User: How does an antibody grip a surface that carries both kinds of charge? This site has lysine and arginine on one helix, glutamates on another, and hydrophobic side chains on a strand. It belongs to a CRM domain-containing protein from Bacillales.

Target: MLTGPQKRFLRKEAHGLQPIFQVGKGGVNPNMVSQISDALLARELLKVSVLQNCEVPKEEVAEMLSERTGSELVQLIGRTIILYKESHKNKQIELP

Starting antibody Fv: VH: QITLKESGPTLVKPTQTLTLTCTVSGFFGTIKNIHWIRQPPGKALEWLGVISKEGTKDYNAAFMSRLTITKDNSKNQVVLTMNNMDPVDTATYYCARSGLWTYALFYWGQGTLVTVSS VL: DIQMTQSPSSLSASVGDRVTITCKASQDIGDDLAWYQQKPGKAPKLLIYDATERRTGVPDRFSGSGYGTDFTFTISSLQPEDIATYFCQQDFSDPLTFGQGTKLEIK

Here is the predicted structure of the unmutated complex.
């Protein structure tokens, strides 16, 4: 789990980002996990939105994504999930 | 649906050791962050400690000399052991699960009242 | 340890009223604050996390605001089922600490 300073830093870094994945009625599936994992490897920090038609509570979606992609859950705000994973291949972010 | 249930004795004599078990169900993978909290009758909640998903333990300093939290992922159980019980330790004991990004307590067991008396 | 001071300790209001409860932390905790509802004989229920975020399933009439040391919990239009004790909790640092609670009753 991220430290308080690390969470605050990543929240600032994420301000300008737009969600690039959406979780809909079908919920979280292996193909989506694979796509998010690839995006984390390229970007380290990204947003996922939970659509209103998703039957799984947004809090559970957030935890499933974090666990299944091996990423840190930075924030759940409204219906937007912010994920972080250090990429040794494409490192871009230095945590405090 | 994630559920938690506390089990163990409801009456303990002074100086005895309390052992409570939290059984967790309805989750995917390993047991997540599980906290123990107590509420003395008519008083505020008191945090006792946490065992993380990774097995790291953190205890409230006020209780750490007599407190142990362990988990068994194969049984989906988290166990609280509290030594040298005293009548002031009479309280409802809860296990609760926090989120992965916050120690806000999203899921609570129903609680079990533990009375410490002769 | 971070002390959480709530006010008022009890409150009586009519159905439809706006209810406001405050919580003050003894140090800056950012937005690391949660609000709970607890009915007699029941476990607490989380309503608000991260000071302002409503948990899924919590009615829109419940809201939270604040940052740093001063936090506010609001019920915009009190309903009969909202009779409970409400309390705050900080999750900024160990040990986690809770307010003493505000007992809410209907007139």
């Amino acid at each position: 789990m991220l430290t308080g300073p690390q969470k605050r830093f990543l929240r600032k870094e994420a301000h300008g980002l737009q969600p690039i994945f959406q979780v809909g009625k079908g919920g979280v599936n292996p193909n989506m996990v694979s796509q998010i994992s690839d995006a984390l490897l390229a970007r380290e920090l990204l947003k996922v939105s939970v659509l209103q038609n998703c039957e799984v509570p947004k809090e559970e979606v957030a935890e499933m994504l974090s666990e299944r992609t091996g990423s840190e859950l930075v924030q759940l705000i409204g219906r937007t999930i912010i994920l972080y994973k250090e990429s040794h291949k494409n490192k871009q972010i230095e945590l405090p | 649906q994630i559920t938690l249930k506390e089990s163990g004795p409801t009456l303990v004599k002074p100086t005895q050791t309390l052992t409570l078990t939290c059984t967790v169900s309805g989750f995917f993978g390993t047991i997540k962050n599980i906290h123990w909290i107590r509420q003395p009758p008519g008083k505020a909640l008191e945090w006792l400690g946490v065992i993380s998903k990774e097995g790291t333990k953190d205890y409230n300093a006020a209780f750490m000399s007599r407190l142990t939290i362990t988990k068994d992922n194969s049984k989906n159980q988290v166990v609280l052991t509290m030594n040298n019980m005293d009548p002031v330790d009479t309280a409802t004991y809860y296990c609760a699960r926090s989120g992965l990004w916050t120690y806000a307590l999203f899921y609570w067991g129903q609680g079990t009242l533990v009375t410490v008396s002769s | 340890d971070i002390q959480m001071t709530q006010s008022p300790s009890s409150l009586s209001a009519s159905v439809g009223d706006r209810v406001t409860i405050t919580c003050k932390a003894s140090q800056d905790i950012g937005d690391d604050l949660a609000w709970y509802q607890q009915k007699p004989g029941k476990a607490p229920k989380l309503l608000i996390y991260d000071a302002t975020e409503r948990r899924t399933g919590v009615p829109d009439r419940f809201s939270g605001s604040g940052y740093g040391t001063d936090f506010t919990f609001t019920i915009s239009s009190l309903q009969p089922e909202d009779i409970a004790t409400y309390f705050c909790q900080q999750d900024f640092s160990d040990p986690l600490t809770f307010g003493q609670g505000t007992k809410l009753e209907i007139k």

Expert: It has to make up for the water it strips from those charges. All the structures and binding outcomes here are computed, not measured. H: and L: mark the antibody's heavy and light chains, target residues have no prefix, and numbering runs sequentially along each chain.

User: H:T102 grazes M1, L:D31 forms a salt bridge with R11, and L:E53 rests against I77 while hydrogen-bonding to the G78 backbone. Should I expect H:T102M, L:D31E and L:E53F to leave binding intact, or change it?

Expert: Expect a large change for the worse. The model finds no reliable binding arrangement, so contacts cannot tell us which mutation is responsible. The starting design remains the parent sequence.

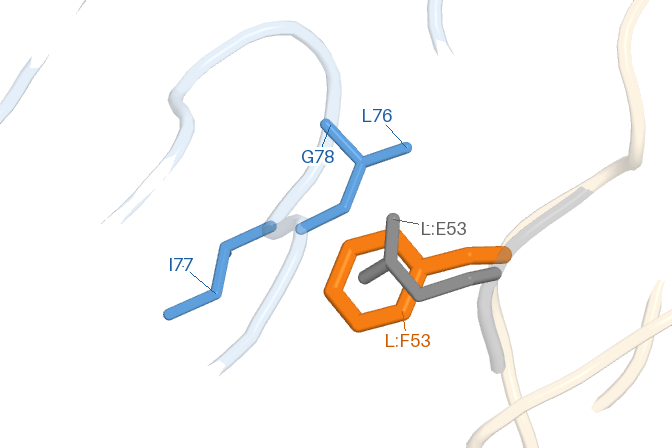
L:E53F beside L76, I77 and G78, with the old side chain gray, the new one orange and target residues blue. Here and below, any dashes link polar atoms that lie close in one sampled model; only those that persist from model to model count as bonds in the text.

User: H:F28 brushes E67 and R68, while H:L100, in CDR-H3, lies against E63 and E67 and bonds to E63 through its backbone. Is a design with H:F28L, H:L100H and, at the R11 salt bridge, L:D31W a weaker or stronger partner?

Expert: Weaker, by the predictions. L:W31 lies across R8, R11 and Q75 but cannot form a salt bridge. H:H100 keeps only the packing against E63, H:L28 has no stable contact, and neighboring H:W101 loses touch with E63. The new aromatic contacts probably fail to repay these losses.

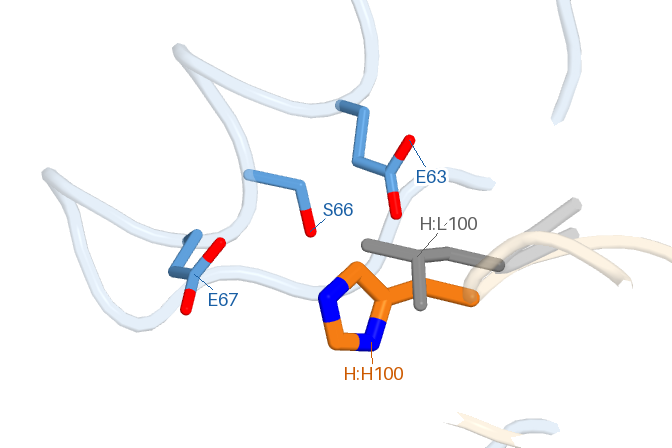
H:L100H beside E63, S66 and E67.

User: H:K53 pairs with E67, L:E53 meets I77 and G78, and L:R54 skims K58 and E59. Is this binder improved by H:K53H, L:E53Y and L:R54Y?

Expert: It appears not; predicted binding worsens sharply, and no dependable complex emerges. Losing the lysine's charge may hurt, as may placing a ring at L:53, but the effects cannot be separated.

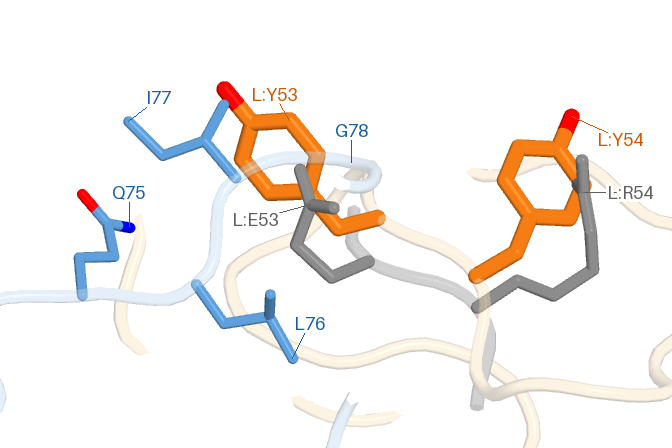
L:E53Y and L:R54Y with Q75, L76, I77 and G78.

User: H:R97 forms a salt bridge with E63, which H:L100 also holds. What's the effect of H:R97G with H:L100K?

Expert: Negative, and strongly so in the model, which cannot place the antibody with confidence. Both mutations disturb partners of E63, and the new lysine presumably cannot stand in for the arginine from a different point on the loop.

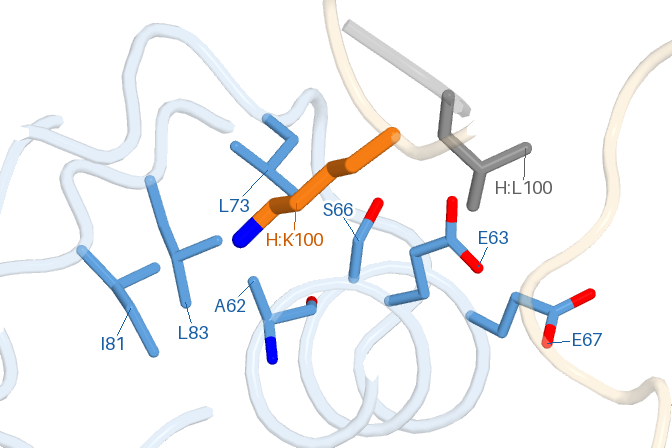
H:L100K laid onto the parent's pose, near E63, S66 and E67.

User: H:W101 nestles against E59, E63, L73 and L76, with a backbone hydrogen bond to K7. L:R55 only just reaches E59. What's the binding verdict on H:W101M with L:R55H?

Expert: Unfavorable: much weaker predicted binding. The docking is uncertain, but a slender methionine seems unlikely to cover what the broad indole ring does. L:R55H may contribute too.

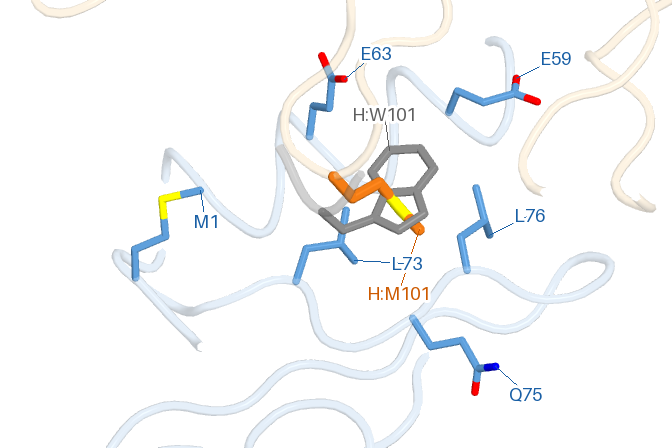
H:W101M among E59, E63, L73 and L76.

User: L:D32 lightly touches K7, and the framework residue L:Y49 leans on E59. Should I expect L:D32Y and L:Y49G, with H:W101H at the tryptophan, to leave binding intact?

Expert: No, the prediction is far worse, with no trustworthy placement. A smaller, more polar ring at H:101 and no side chain at L:49 plausibly strip away much of the packing around E59.

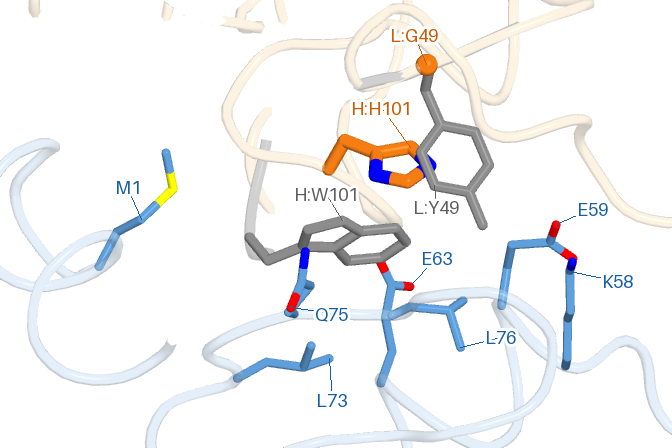
H:W101H and L:Y49G laid onto the parent's pose, near E59, E63, L73 and L76.

User: On either side of that tryptophan, H:G99 grazes E63 and H:Y103 rests on M1. Do H:G99R, H:W101L and H:Y103E make a weaker or stronger partner?

Expert: Much weaker, the model suggests, and its position on the target is unresolved. Methionine, histidine and leucine at H:101 all accompany large losses. That points to a need for tryptophan, although each comes with other mutations. The parent sequence is still the starting one.

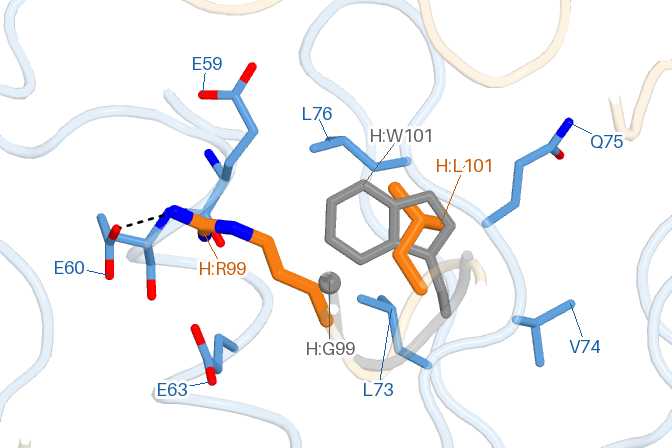
H:W101L and H:G99R near E59, E60, E63, L73 and L76.

User: L:G30, in CDR-L1, has no lasting contact with the target. Is the binder improved by L:G30Y?

Expert: It appears so, with a large predicted gain. The tyrosine lies against R8. Aromatic rings pair well with arginine's flat, charged end, and this likely adds an interaction without sacrificing one. This design becomes the parent sequence.

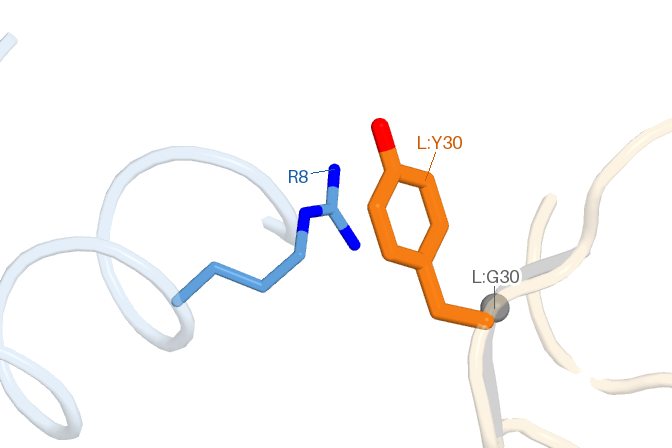
L:G30Y beside R8.

User: In this parent, L:D32 forms a salt bridge with R8, H:Y103 still rests on M1, and L:D91 has no regular target partner. What's the effect of H:Y103N, L:D32E and L:D91A?

Expert: Positive, as computed. L:E32 pairs with K7 instead of R8, H:N103 only brushes M1, and L:A91 remains unengaged. Glutamate's longer reach may suit the basic helix, though no single mutation can take the credit. All three join the parent sequence.

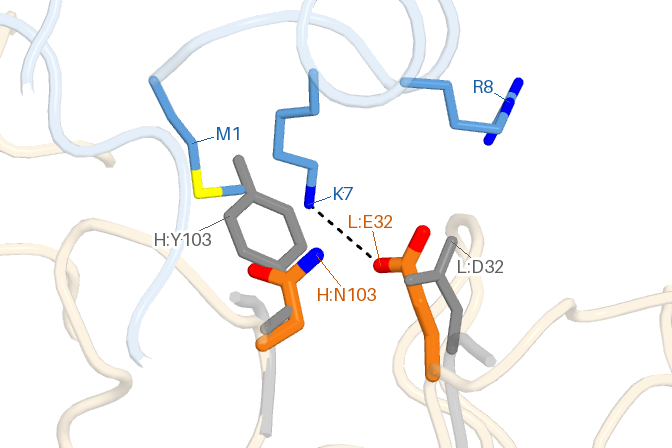
L:D32E and H:Y103N with M1, K7 and R8.

User: L:Y30 sits against R8. What's the verdict on reverting it with L:Y30G?

Expert: Unfavorable: weaker predicted binding. The ring's contact disappears, as does the salt bridge from L:D31 to R11. L:F92 now meets R8 but seemingly cannot compensate. The tyrosine may also steady its neighbors, and it stays.

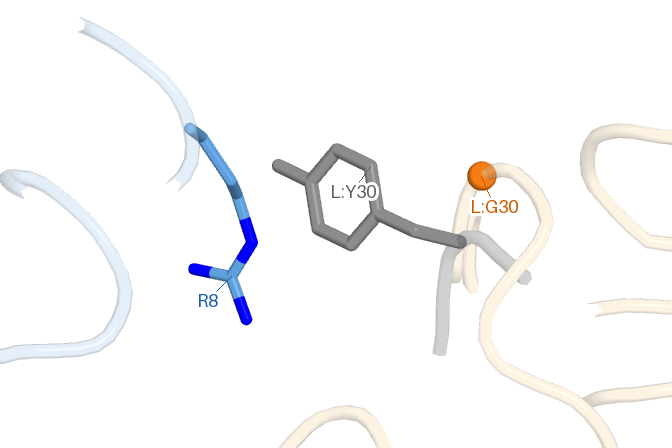
L:Y30G beside R8.

User: In the parent sequence, L:F92 scarcely reaches R8, and L:E53 still meets I77 and the G78 backbone. Should I expect L:E53Q with L:F92E to leave binding intact, or change it?

Expert: Expect a change for the better. L:Q53 keeps both contacts without the charge, L:E92 forms a salt bridge with R8, and L:E32 gains one with R11. Together they seem to move negative charge to where it has partners. Both are carried forward.

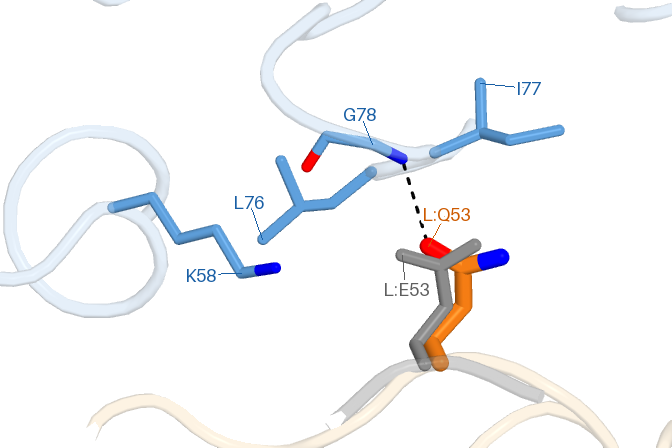
L:E53Q with K58, L76, I77 and G78.

User: H:F106 presses against E59, and L:R54 makes a backbone hydrogen bond to K58. Is the design with H:F106Y and L:R54E a weaker or stronger partner?

Expert: Weaker, it appears from the model. Both new residues keep those contacts, but L:Y49 loses its hydrogen bond and packing with E59. The cost may therefore be indirect, and neither mutation is kept.

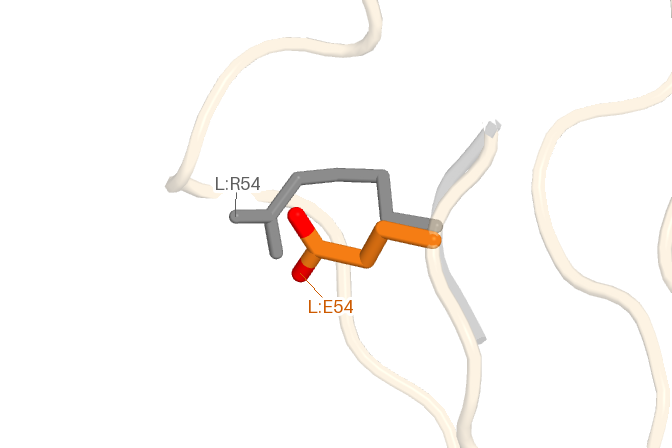
L:R54E, with no target residue near enough to be drawn.

User: H:S52 makes no consistent target contact, and L:R55 skims E59. Is the binder improved by H:S52D with L:R55L?

Expert: It appears not; predicted binding hardly changes. H:D52 finds no partner, while L:L55 settles against E59 and H:F106 loses that contact. This looks like an even trade, so the parent sequence stands.

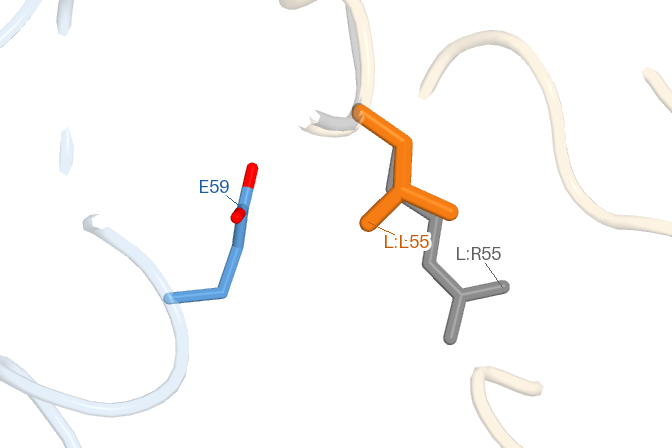
L:R55L beside E59.

User: Neither H:E54 nor H:G55 holds on to the target. What's the effect of H:E54D and H:G55D alongside that same L:R55L?

Expert: Neutral, by prediction. The aspartates remain unengaged, and L:L55 again meets E59. L:T56 gains a hydrogen bond to K58 while L:E32 loses its bridge to R11, changes that may cancel. None of these mutations is retained.

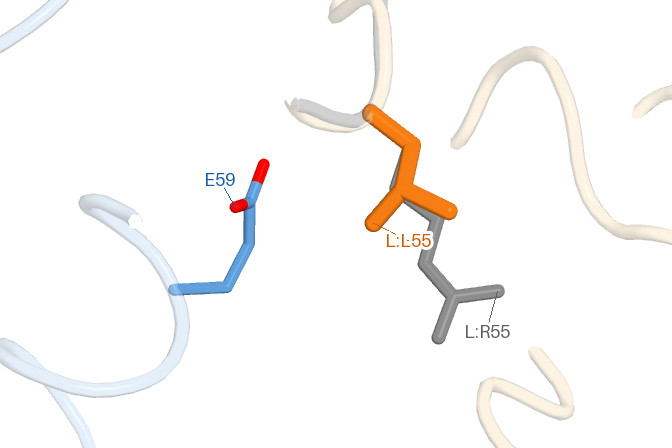
L:R55L and E59 in this design.

User: H:F28 now lacks a stable contact, and H:G99 grazes M1 and E63. L:T56 rests on P57 and hydrogen-bonds to E59 through both backbone and side chain. What's the verdict on H:F28R, H:G99S and L:T56H?

Expert: Indifferent: no real change in expected binding. H:R28 and H:S99 add no contacts, and L:H56 keeps P57 and the backbone bond. The side-chain bond goes, as do the H:W101 contact with E63 and the L:E32 bridge to R11. The contacts do not explain why this costs so little. The parent sequence is unchanged.

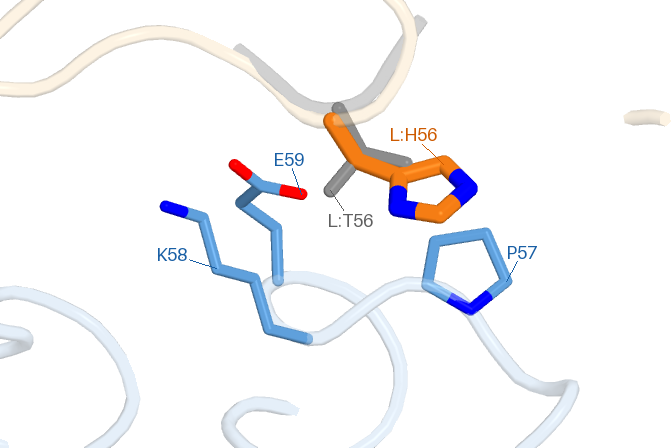
L:T56H beside P57, K58 and E59.

User: Which design comes out best overall?

Expert: The one carrying H:Y103N, L:G30Y, L:D32E, L:E53Q, L:D91A and L:F92E. It is predicted to bind far better than the starting antibody, with a confidently modeled interface.

Its sequence: VH: QITLKESGPTLVKPTQTLTLTCTVSGFFGTIKNIHWIRQPPGKALEWLGVISKEGTKDYNAAFMSRLTITKDNSKNQVVLTMNNMDPVDTATYYCARSGLWTNALFYWGQGTLVTVSS VL: DIQMTQSPSSLSASVGDRVTITCKASQDIYDELAWYQQKPGKAPKLLIYDATQRRTGVPDRFSGSGYGTDFTFTISSLQPEDIATYFCQQAESDPLTFGQGTKLEIK

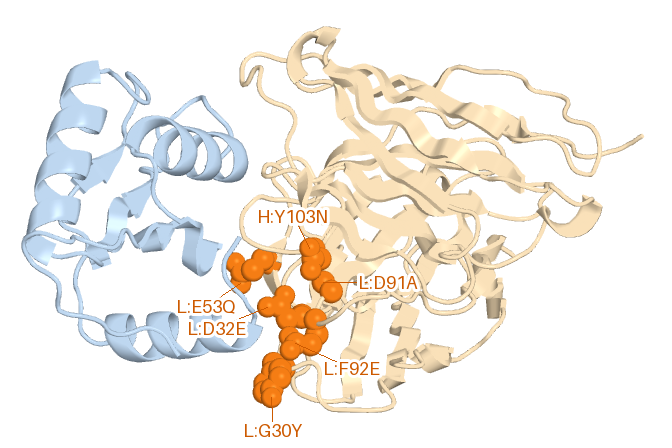
The whole final complex, with the target pale blue, the binder pale orange and side chains that differ from the start as orange spheres.

User: So what does this target want from a binder?

Expert: At the basic helix, the predictions favor a ring among carboxylates. L:Y30 against R8 has the clearest support, since it is both added and removed on its own. Around it, L:D31 pairs with R11, L:E32 with K7 and R11, and L:E92 with R8.

At the acidic helix, they favor keeping positive charges, H:R97 for E63 and H:K32 for E67, with hydrophobic H:L100 alongside. The large ring of H:W101 spans from that helix to L73 and L76. Aromatic L:Y49 and H:F106 join the hydrogen-bonding L:T56 around E59, and a neutral glutamine at L:53 suffices for I77 and G78.

They argue against removing L:Y30 and, less certainly because those mutations come in groups, against shrinking H:W101, stripping away the partners of E63, placing a ring at L:53, or loosening L:Y49 from E59.